# Side-chain replacements in a minibinder against an HPF/RaiA family protein

The target was an HPF/RaiA family ribosome-associated protein from Burkholderiales.

Target sequence: MQVHFESHDLHGAQLRDLVLQRLTFAMRRVALHVPTARVQLTDINGPRGGIDKRCTLELRTEGAGTLVISATAARWREAFEHALARASRALTRAWQRSRSHPKNNKRLPLPSSD

Starting binder: GAREFLEEFDREFQEFMERQARGWQEHSRAEAEGETEARLEEEERGQDREFEEFAERYEREMREFHERMRRLQ

Here is the predicted structure of the unmutated complex.
């Protein structure tokens, strides 16, 4: 899996190795392959503080399209861990839908391939 | 069968990830409320250790599952 990590804040940038490790593990699900992910850490309010750190995960999947998950928190680590948990839940739901509904268990439509 | 096994694996993984996220939220709250640095560092190491232990077990079990499925083909 390739991971593109973006953070302009120095403290957010210090999480790069942890984010790569945790995201790579979380995406090793058997259900959906995620060859590419983008992680963006953004300070929404700057010096005002509060619940102002945002983590956005853009997950490119094989079979379920691209999932975009965001979470905000007062701390960078908390924002990341919340986004990761939400992403994990979304992947599980996509996996369950693809295998529990025969009509929906077909591969995604690819009209441009014709 | 194999599908029920994979469903249990995904459920277990999802539950673990949610526990981790809650643990980090509690860690952040404790820091904001003035917990000592030594206590906070120990809690962080504990959360990280739990993750590493879960990851090793989960990956080992998944490898064993795939090996069994390969042999049945």
């Amino acid at each position: 899996m390739q991971v593109h990590f973006e953070s302009h804040d120095l403290h957010g940038a210090q999480l790069r190795d942890l984010v790569l490790q945790r995201l790579t593990f979380a995406m090793r699900r058997v259900a959906l392959h995620v060859p590419t992910a983008r992680v963006q850490l953004t300070d929404i309010n700057g010096p005002r503080g509060g619940i102002d750190k945002r983590c956005t995960l853009e997950l490119r999947t094989e079979g379920a399209g691209t999932l975009v998950i965001s979470a905000t928190a007062a701390r960078w680590r908390e924002a990341f861990e919340h986004a990761l948990a939400r992403a994990s839940r979304a992947l599980t739901r996509a996996w369950q839908r693809s295998r529990s509904h025969p009509k929906n268990n077909k591969r995604l439509p690819l009209p441009s391939s014709d | 069968g194999a599908r029920e096994f994979l469903e249990e694996f995904d459920r277990e993984f999802q539950e673990f990830m949610e526990r981790q996220a809650r643990g980090w939220q509690e860690h952040s709250r404790a820091e904001a409320e003035g917990e000592t640095e030594a206590r906070l560092e120990e809690e962080e190491r504990g959360q990280d250790r739990e993750f590493e232990e879960f990851a090793e077990r989960y990956e080992r079990e998944m490898r064993e599952f795939h090996e069994r499925m390969r042999r049945l083909q």

All structures and binding outcomes here were predicted by computer, not measured.

## 1. F13E

Binder F13, in helix 1, lay against target F25, A26 and R29. With glutamate there, predicted affinity was lower than for the start. No reliable pose emerged, but a charged group probably suited this partly hydrophobic patch poorly.

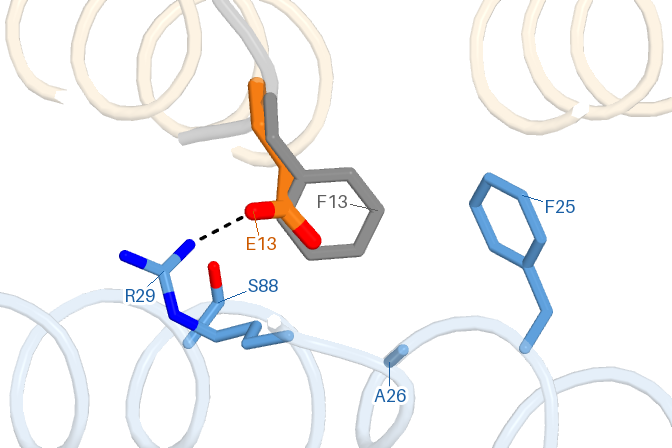
F13E with target F25, A26, R29 and S88; the old side chain is gray, the new one orange and target residues blue. Throughout, dashed lines are the polar contacts of just the one model drawn; the discussion ignores those that don't recur across predictions.

## 2. A32W

Binder A32, in helix 1, had no consistent contact with the target. Tryptophan made predicted affinity far lower. The complex could not be modelled with confidence, so contacts offered no explanation, though the large ring may have lacked room.

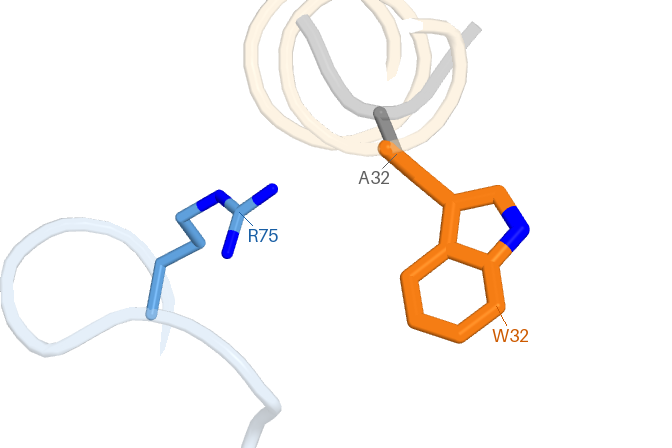
A32W laid onto the earlier pose, with target R75.

## 3. E7F + E18H

In binder helix 1, E7 and E18 formed salt bridges with target R99 and R89, respectively. Predicted affinity was about the same without them, and the start remained the running best. F7 only grazed target Q96, and H18 found no steady partner. New hydrogen bonds from binder D10 and Q14 to target T92 may have offset the lost bridges.

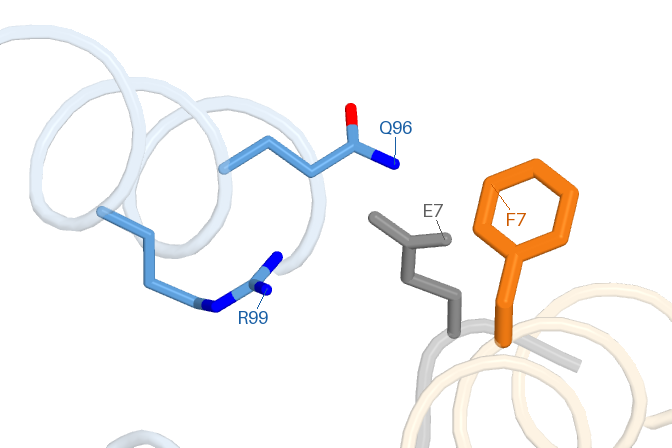
E7F with target Q96 and R99.

## 4. A55S

Binder A55, in helix 2, rested on target F25. Serine left predicted affinity essentially unchanged and was not kept. It still met F25, suggesting that a hydroxyl was tolerable on so small a side chain.

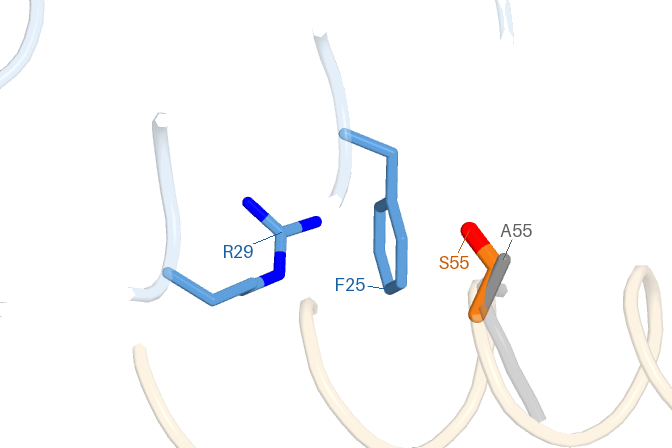
A55S with target F25 and R29.

## 5. M17W + A21M

In binder helix 1, M17 contacted target L84, while A21 brushed target E81, H82 and A85. The pair of replacements gave lower predicted affinity. Yet W17 spread over target F25, A26, L84 and S88, and M21 settled against A85. This broader contact did not explain the drop; the added bulk may have strained the fit.

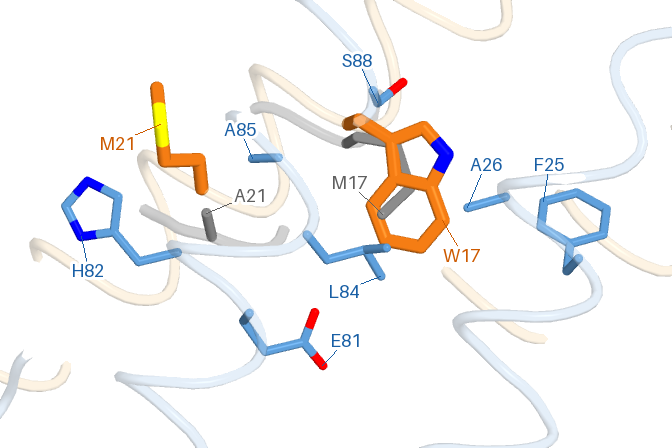
M17W + A21M with target F25, A26, E81, H82, L84, A85 and S88.

## 6. M17L + W24N

Binder M17 touched target L84, and W24, further along helix 1, lay against target R77 and E81. Predicted affinity came out far lower, with no dependable pose. Asparagine presumably could not cover the surface that the indole had, although the leucine may also have contributed.

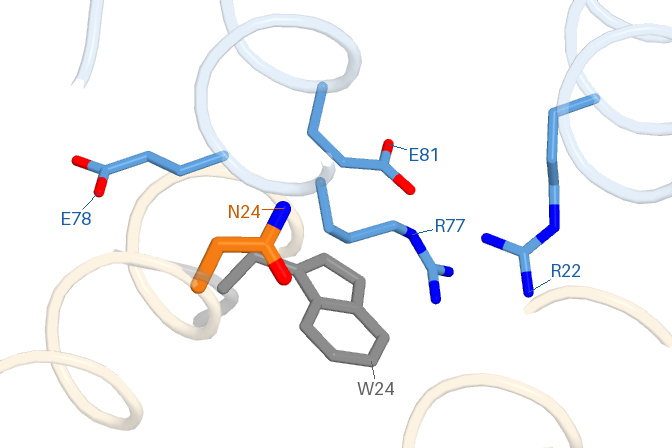
W24N laid onto the earlier pose, with target R22, R77, E78 and E81.

## 7. Q14E + E59V

Binder Q14, in helix 1, leaned on target R89. Binder E59, in helix 2, touched target F25 and formed a salt bridge with target R28. Predicted affinity hardly moved, and neither replacement was kept. E14 hydrogen-bonded to target T92, while V59 retained the F25 contact without the bridge. Gains and losses may have cancelled.

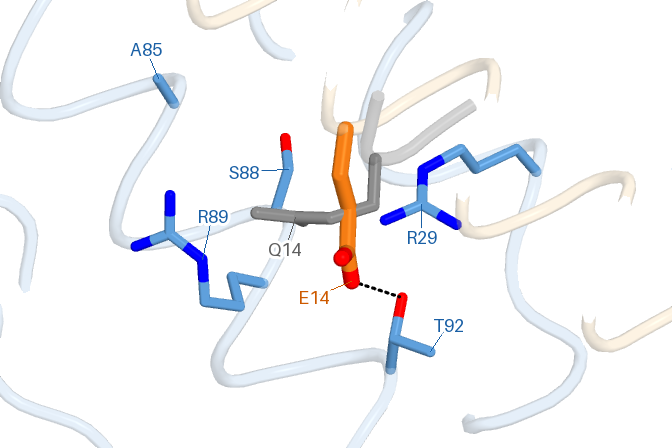
Q14E with target R29, A85, S88, R89 and T92.

## 8. F13W

This variant enlarged the ring of binder F13, which sat against target F25, A26 and R29. The result was lower predicted affinity. W13 kept those neighbours and hydrogen-bonded to target S88, but binder E44 lost its bridge to target R77, and binder F54 left target F25. The larger ring may have disturbed the seating of helix 2.

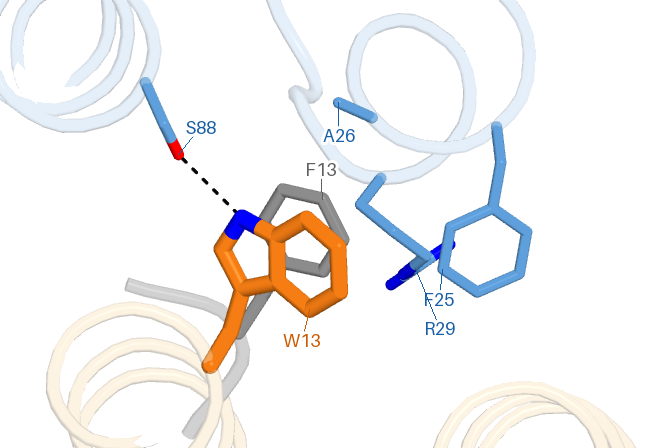
F13W with target F25, A26, R29 and S88.

## 9. Q14D + E59I

Binder Q14 had contacted target R89, and binder E59 target F25 and R28. Predicted affinity was far higher, and this variant became the running best.

D14 formed a salt bridge with target R29, hydrogen-bonded to S88 and T92, and nestled against S88 and R89. I59 stayed on target F25. The short carboxylate seemed well placed among arginines and hydroxyls, and isoleucine plausibly suited the aromatic ring, but this variant alone could not apportion the gain.

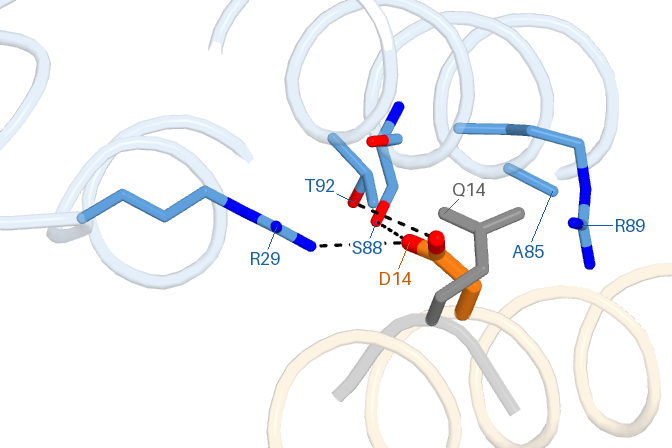
Q14D with target R29, A85, S88, R89 and T92.

## 10. F13T + W24D

In the new running best, binder F13 touched target F25, A26, R29 and S88, and binder W24 touched target R77 and E81. Replacing both sent predicted affinity far lower. No trustworthy pose remained, probably because small polar groups could not stand in for aromatic surfaces.

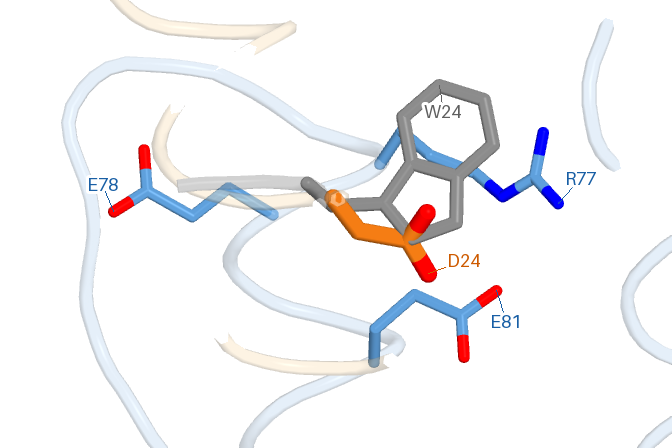
W24D laid onto the earlier pose, with target R77, E78 and E81.

## 11. W24K

Here only binder W24 changed, giving up its place against target R77 and E81 to lysine. Predicted affinity was far lower, and the pose was uncertain. Lysine can pair with glutamate, but the site apparently needed a broad ring more than a charge.

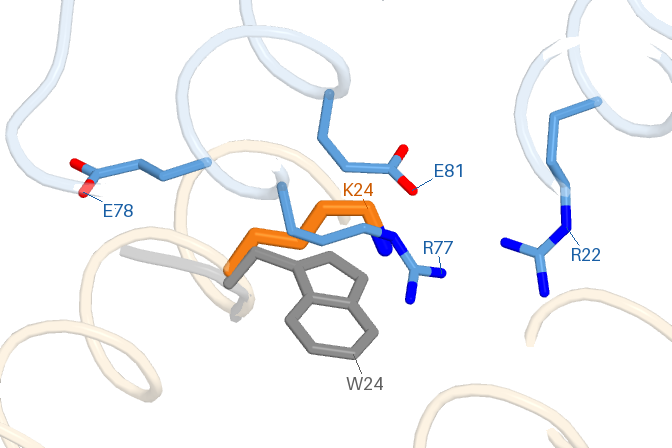
W24K laid onto the earlier pose, with target R22, R77, E78 and E81.

## 12. D14E + M17E

Binder D14 engaged target R29, S88, R89 and T92, while binder M17 lay on target L84 and A85. The glutamates gave far lower predicted affinity. E14 kept only T92. E17 bridged to target R22 but sat near the like-charged target E81, and binder D48 lost its own bridge to R22. Charge in a hydrophobic spot may have compounded the losses at position 14.

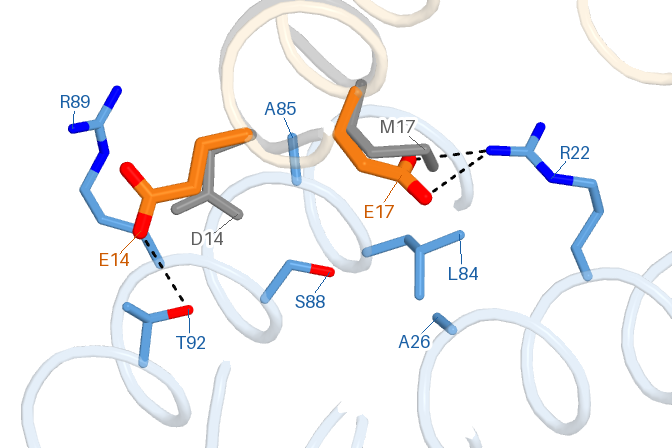
D14E + M17E with target R22, A26, L84, A85, S88, R89 and T92.

## 13. A55N

Asparagine replaced binder A55, whose side chain met target F25. Predicted affinity fell far below that of the running best, and no credible pose was found. Since serine had been tolerated, size was a likelier cause than polarity alone.

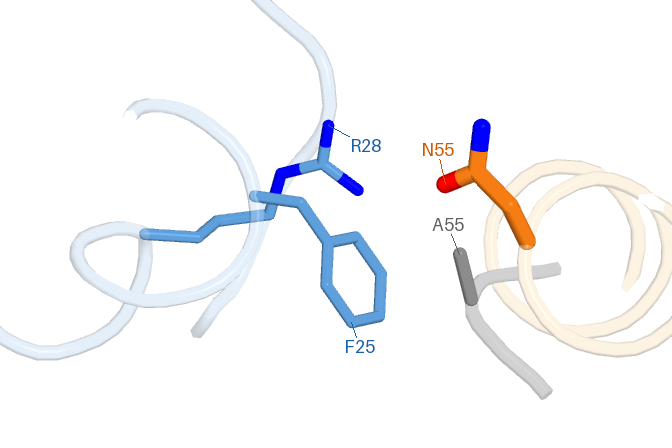
A55N with target F25 and R28.

## 14. D14E

This replacement added one methylene to binder D14, which bridged to target R29 and hydrogen-bonded to target S88 and T92. Predicted affinity was lower. E14 still reached target R89 and T92 but lost R29 and S88. With charge unchanged, aspartate's shorter reach appeared to matter. The milder drop than in variant 12 also suggested that M17E had done harm there.

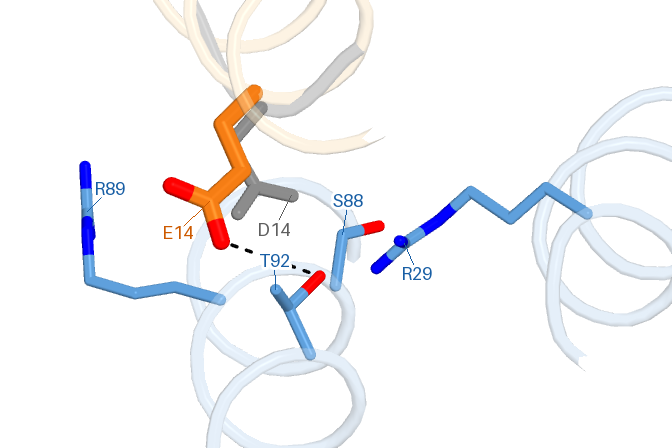
D14E with target R29, S88, R89 and T92.

## 15. E31R

Binder E31, in helix 1, lay against target R75 in a salt bridge. Reversing its charge gave higher predicted affinity, so E31R joined Q14D + E59I in the running best.

R31 stayed against R75 despite their like charges and bridged to target E78. The pose shifted: binder H27 met target E78, binder S28 hydrogen-bonded to target H82, and binder M17 reached target A26, while D14 lost its hydrogen bonds to target S88 and T92. The new contacts probably outweighed those losses and the repulsion.

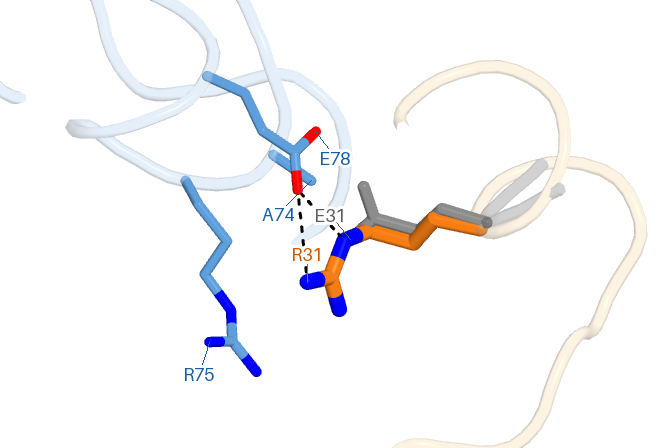
E31R with target A74, R75 and E78, the old binder laid onto the new pose.

## 16. A21E + E37D

Binder A21 only skimmed target A85 and R89, and binder E37, in helix 2, now bridged to target R75. Together the replacements made predicted affinity lower. E21 contacted A85 and bridged to R89, but D37 had no stable partner, and binder D10 lost its bridges to target R29 and R99. The new ion pair seemingly could not repay these losses, and either replacement could have been responsible.

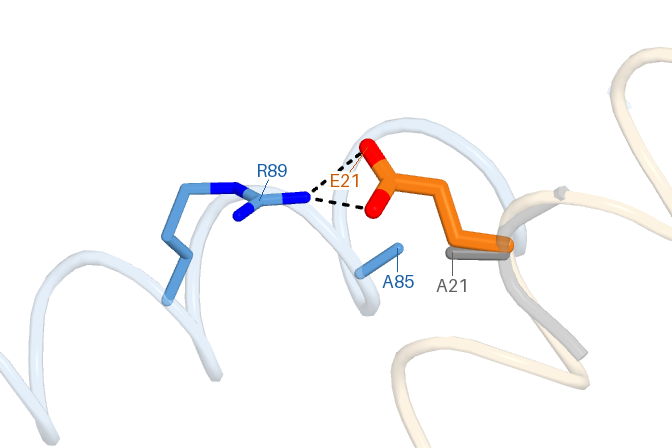
A21E with target A85 and R89.

## 17. S28A

Binder S28, in helix 1, hydrogen-bonded to target E78 and H82. Without its hydroxyl, predicted affinity was lower. Alanine made only glancing contact with either residue, and binder W24 lost touch with E78, suggesting that the hydrogen bonds helped seat this part of the helix.

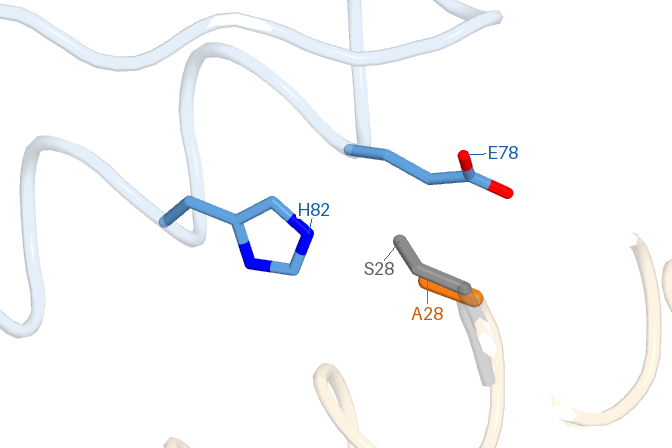
S28A with target E78 and H82.

## What the predictions favored

The best design overall was variant 15, carrying Q14D + E31R + E59I, with far higher predicted affinity than the start and a confidently modelled interface.

Final binder: GAREFLEEFDREFDEFMERQARGWQEHSRARAEGETEARLEEEERGQDREFEEFAERYIREMREFHERMRRLQ

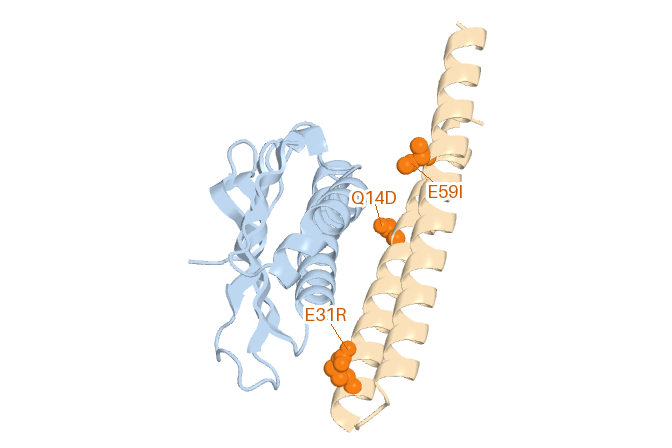
The whole final complex, with the target pale blue, the binder pale orange and side chains that differ from the start as orange spheres.

The predictions favored a hydrophobic cluster around target F25, built from binder F13, F51, F54, A55, Y58 and I59. Phenylalanine did best of the residues tried at 13, and position 55 needed to stay small. Binder M17 supplied nearby nonpolar contact, while W24 laid a broad ring against target R77, E78 and E81.

Around these anchors, the favored design met the target's arginines mostly with acids. Aspartate was preferred to glutamate at binder position 14, facing target R29. Binder D10, E18, E37, E44 and D48 also formed salt bridges, though none was tested alone and E18 was replaced without net cost alongside E7. Near target E78 and H82, the predictions preferred arginine at binder position 31 and the serine hydroxyl at 28.

The changes to avoid, by these predictions, were removing the rings at binder positions 13 and 24, adding charge at 17, and adding bulk at 13, 32 or 55, or at 17 and 21 together.